Interviewer: The target is a pseudouridine synthase, an enzyme that converts uridine in RNA to pseudouridine. Its sequence is: MHDSSSQLDSNPVNSPGQSEPHRHYKIFKPHGFLSQFVPETRKSKKLLGELAHFPAGIMAIGRLDHDSEGLLLLTTDGMVSHRVRSKKIEKEYYVQIDGDIDDEAIIRLRLGVEIGIKGEKYLTLPCKVFKLDGEPRLPDNGRKIRDPRHGPMSWVSITISEGKNRQIRKMTAAAGFPTMRLVRVRIGNIMLDNMQPGEVIELTEITSVL

The starting minibinder is: MDNREFFDEITDLAALLREHSPKLSKSSFVKLVEKALEFLKKRFGPKNKKLFEVVEKLFKKKIKLYLKKQ

Where do they meet?

Designer: On the target helix spanning Asp103 to Leu111, and the loops and strands that follow, through Lys131. The binder covers this site with its first and third helices. All structures and binding effects here are computed, not measured.

Interviewer: The first round puts isoleucine in place of the binder's Thr11. What happens?

Designer: Predicted affinity is much lower. Thr11 hydrogen-bonds to the target's Arg110 and rests against Pro126 and Cys127. The variant has no reliable pose, perhaps because isoleucine is larger and lacks the hydroxyl.

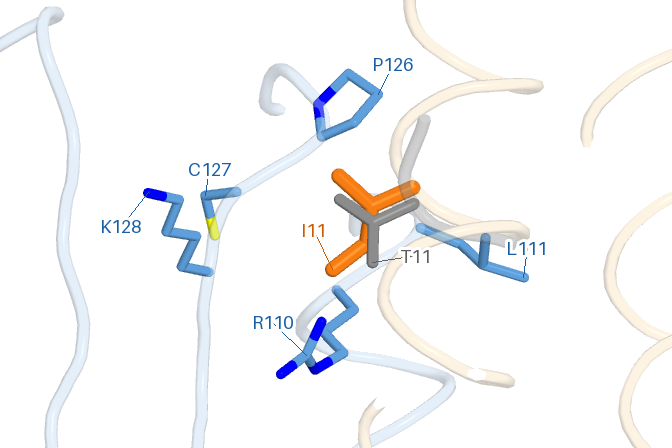
Isoleucine in place of Thr11, overlaid on the earlier pose near Arg110 and Pro126, with the old side chain gray, the new orange and the target blue. Here and below, any dashes link polar atoms that lie close in one sampled model; some don't hold up in repeat predictions, and the text doesn't count them.

Interviewer: And tryptophan in place of Asn3, with serine in place of Asp8?

Designer: The calculation strongly disfavors them and finds no dependable pose. Asn3 hydrogen-bonds to the target's Asp103, and Asp8 forms a salt bridge with its Arg110. Either loss could matter.

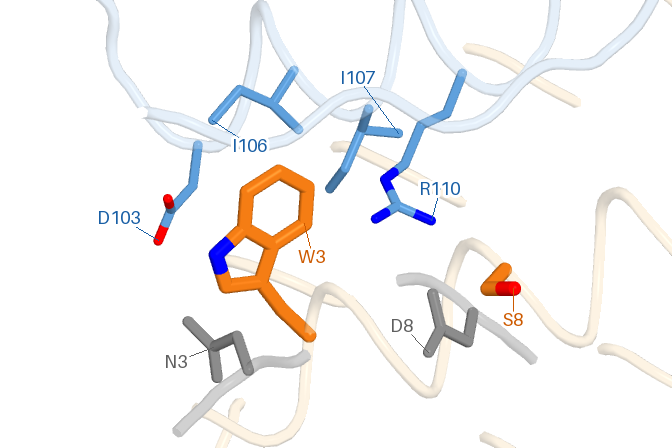
Tryptophan in place of Asn3 and serine in place of Asp8, overlaid on the earlier pose near Asp103 and Arg110.

Interviewer: What about isoleucine in place of Ala14?

Designer: That is predicted to impair binding severely, leaving the pose uncertain. Ala14 lies against the target's Pro126, where a branched side chain may not fit.

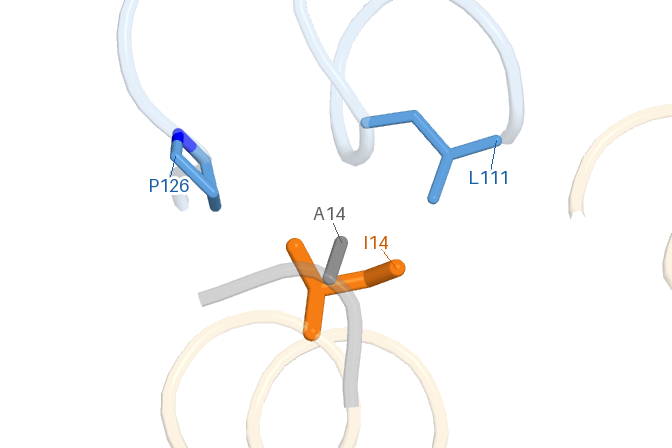
Isoleucine in place of Ala14, near the target's Leu111 and Pro126.

Interviewer: Glutamine in place of Thr11, plus arginine in place of Leu65?

Designer: They are computed to be very unfavorable, again without a trustworthy pose. Leu65 only grazes the target's Glu114. Glutamine can hydrogen-bond but may be too long for Thr11's spot, though either swap could be responsible.

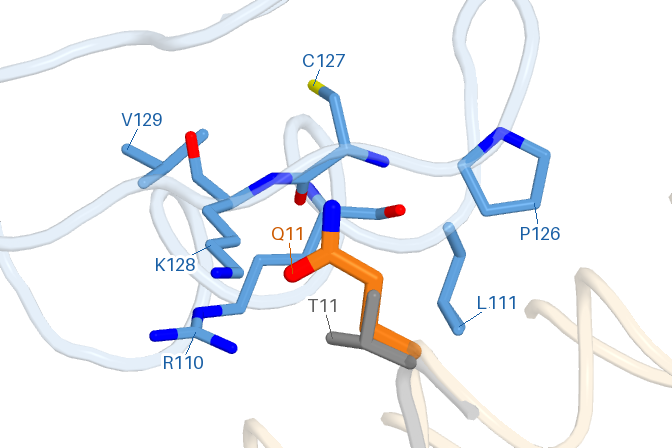
Glutamine in place of Thr11, overlaid on the earlier pose near Arg110, Pro126 and Cys127.

Interviewer: How about lysine in place of Asn3 and glycine in place of Ala14?

Designer: Predicted affinity is about the same, so the starting design stays. Lysine turns the hydrogen bond with the target's Asp103 into a salt bridge, while glycine largely loses touch with Pro126. The effects may cancel.

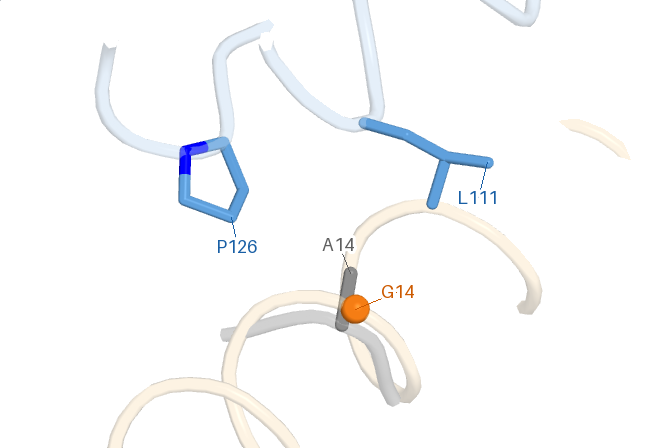
Glycine in place of Ala14, near the target's Leu111 and Pro126.

Interviewer: Arginine in place of Asn3, with tryptophan in place of Phe7?

Designer: The pair is predicted to diminish binding. Arginine forms a salt bridge with the target's Asp103. Tryptophan keeps most of Phe7's contacts, but both it and the binder's Ile10 lose the target's Ile107, which may outweigh that bridge.

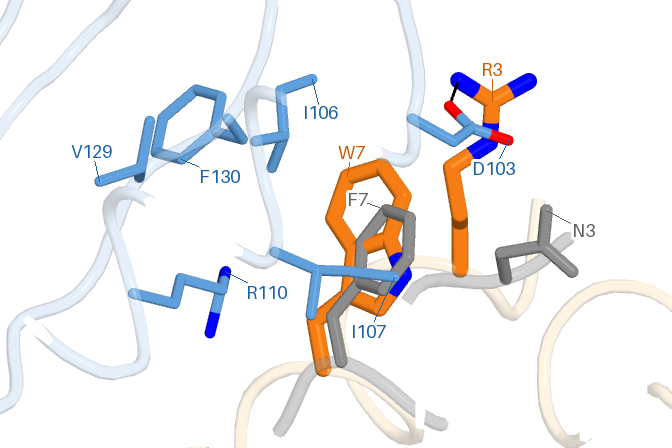
Arginine in place of Asn3 and tryptophan in place of Phe7, near the target's Asp103, Ile107 and Arg110.

Interviewer: What does asparagine in place of Phe59 do?

Designer: It is predicted to diminish binding sharply. Phe59, on the third helix, covers the target's Leu111. Small, polar asparagine hardly reaches it, suggesting that this patch needs a hydrophobic partner.

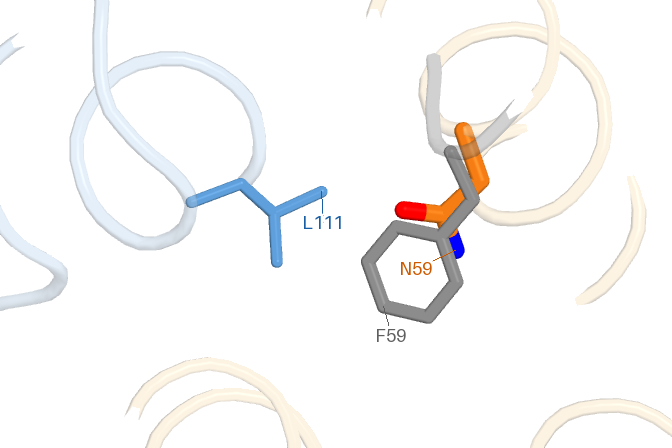
Asparagine in place of Phe59, near the target's Leu111.

Interviewer: And aspartate in place of Phe7, with leucine in place of Ala15?

Designer: These are heavily disfavored by the calculation, and no convincing pose emerges. Aspartate replaces a ring lying on the target's Ile106 and Ile107 with a charge, while leucine adds bulk where Ala15 meets Pro126. Either could disrupt the fit.

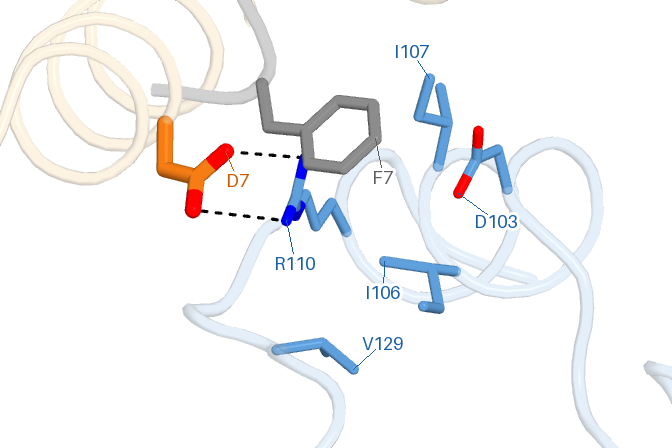
Aspartate in place of Phe7, near the target's Asp103, Ile106, Ile107 and Arg110.

Interviewer: Lysine in place of Asn3, with leucine in place of Phe7?

Designer: Together they are predicted to boost binding, and this becomes the current lead. Lysine forms a salt bridge with the target's Asp103. Leucine gives up Asp103 and Ile106 but keeps Ile107 and Arg110, and the binder's Thr11 gains the target's Lys128. The charge pairing plausibly helps, though this round cannot separate the swaps.

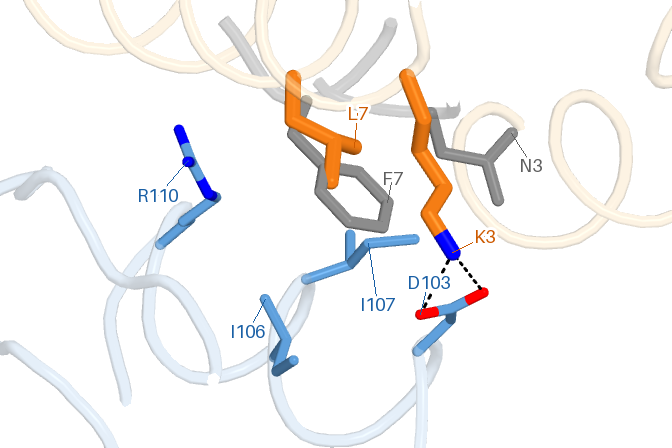
Lysine in place of Asn3 and leucine in place of Phe7, near the target's Asp103, Ile107 and Arg110.

Interviewer: On that design, what about glycine in place of Ala14 alone?

Designer: Predicted affinity is lower. Without the methyl group, contact with the target's Pro126 fades, and the binder's Lys3, Thr11 and Leu65 each lose some packing. Glycine may also loosen the helix. This fits the idea that lysine masked its cost earlier.

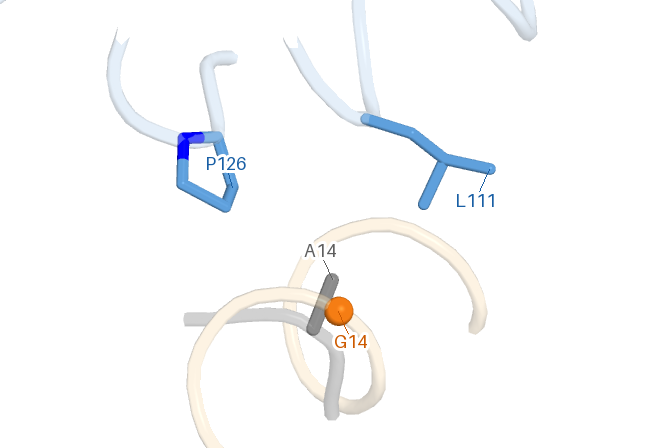
Glycine in place of Ala14, beside the target's Leu111 and Pro126.

Interviewer: Arginine in place of Lys3, with isoleucine in place of Ala14?

Designer: The calculation disfavors them by a wide margin. Arginine keeps the salt bridge to the target's Asp103. Isoleucine touches both Pro126 and Leu111, but the binder's Phe59 loses Leu111. Given its earlier result alone, isoleucine is the likelier cause, perhaps through crowding.

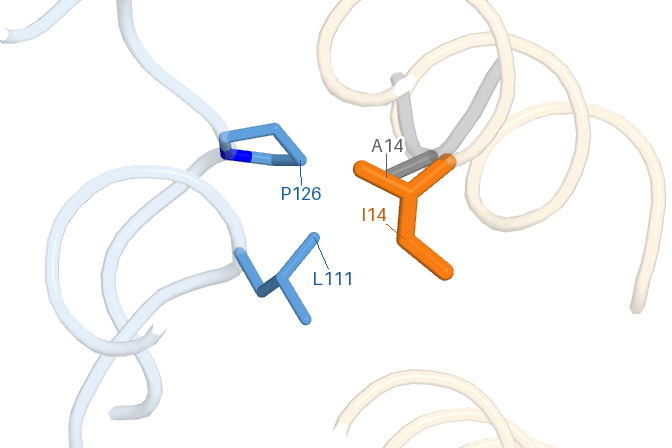
Isoleucine in place of Ala14, beside the target's Leu111 and Pro126.

Interviewer: How does leucine in place of Phe59 fare?

Designer: It is predicted to improve binding and joins the current lead. Leucine keeps the hydrophobic contact with the target's Leu111. The binder's Lys57 gains a salt bridge to Glu104, while Thr11 loses Lys128. The smaller side chain may let the third helix settle better.

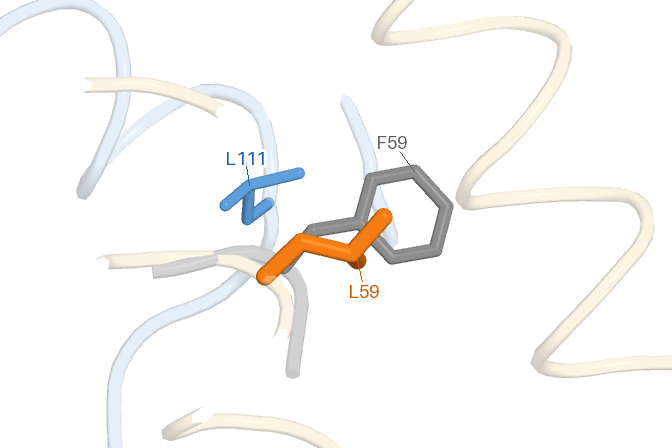
Leucine in place of Phe59, near the target's Leu111.

Interviewer: And phenylalanine in place of Leu7, restoring the original residue?

Designer: Predicted binding is essentially unchanged, so leucine stays. The ring regains the target's Asp103 and Ile106, but the binder loses Lys57's salt bridge and a hydrogen bond from Tyr66 to the target's Leu111 backbone. Either side chain seems suitable, hinting that Lys3 drove the earlier gain.

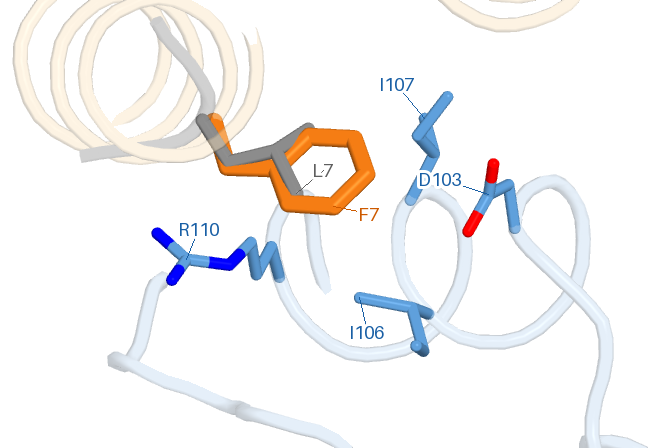
Phenylalanine in place of Leu7, near the target's Asp103, Ile106, Ile107 and Arg110.

Interviewer: Glutamate in place of Ala15, plus isoleucine in place of Leu65?

Designer: Predicted affinity is far lower. Glutamate still touches the target's Pro126, but isoleucine only skims Glu114 and Leu123, which Leu65 covers in the current lead. The binder's Arg18 also loses Leu123. That end of the interface seems to loosen, through either swap or both.

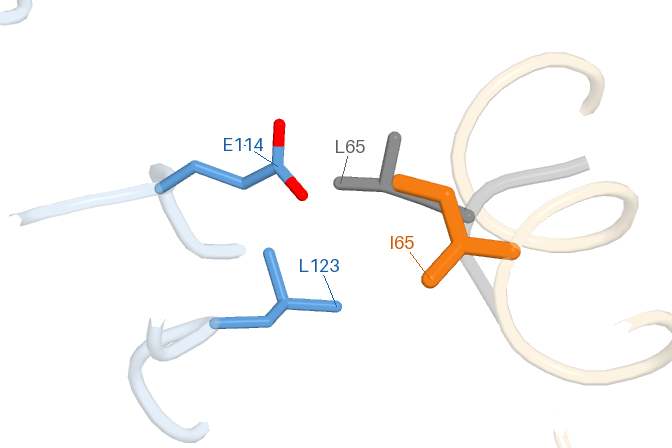
Isoleucine in place of Leu65, near the target's Glu114 and Leu123.

Interviewer: What about tryptophan in place of Arg18?

Designer: It is computed to be unfavorable. Arg18 hydrogen-bonds to the target backbone at Leu123 and Thr124 and lies along Leu125 and Pro126. Tryptophan makes no lasting contact, and a new salt bridge from the binder's Asp12 to the target's Lys128 apparently cannot compensate.

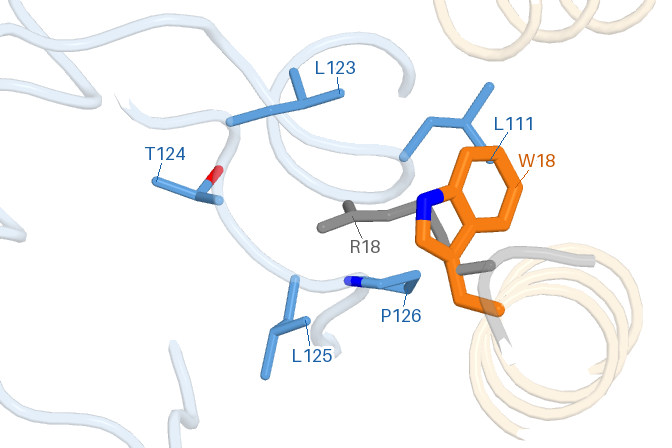
Tryptophan in place of Arg18, near the target's Leu123, Thr124, Leu125 and Pro126.

Interviewer: Tryptophan in place of Arg4, with valine in place of Ile10?

Designer: The calculation favors the pair, and both are kept. Arg4 rests on the target's Phe130, whereas tryptophan spreads over Ile106, Phe130 and Lys131. It also removes a positive charge that started near the target's Arg110. Valine, like Ile10, only brushes Leu111. The contacts point toward tryptophan, but neither swap appears alone.

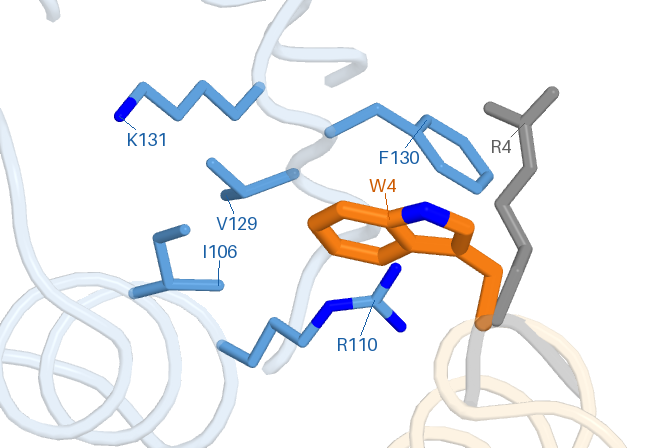
Tryptophan in place of Arg4, near the target's Ile106, Phe130 and Lys131.

Interviewer: Which design is best overall?

Designer: That last one, carrying Lys3, Trp4, Leu7, Val10 and Leu59. Its predicted affinity is much higher than the starting design's, and its interface is modelled with confidence. Its sequence is: MDKWEFLDEVTDLAALLREHSPKLSKSSFVKLVEKALEFLKKRFGPKNKKLFEVVEKLLKKKIKLYLKKQ

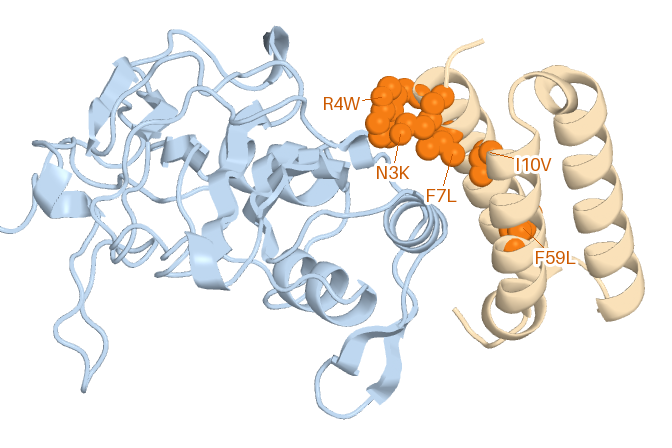
The final complex, with the target pale blue, the binder pale orange and the changed side chains as orange spheres.

Interviewer: So what does this target want from a binder?

Designer: The predictions favor hydrophobic side chains of the right size: leucine or phenylalanine at binder position 7 against the target's Ile107, leucine at 59 against Leu111 and, less certainly, tryptophan at 4 against Phe130. Around them, the binder's Lys3, Asp8 and Lys57 pair with the target's Asp103, Arg110 and Glu104. Along the target's Pro126 loop, the predictions favor keeping Thr11 for its hydrogen bond to Arg110, alanine at 14, and Arg18 for its backbone hydrogen bonds.

They argue against bulk at 11, glycine or isoleucine at 14, tryptophan at 18 and a small polar residue at 59. Tryptophan or aspartate at 7 and changes to Ala15 or Leu65 also look risky, though that evidence comes only from paired swaps.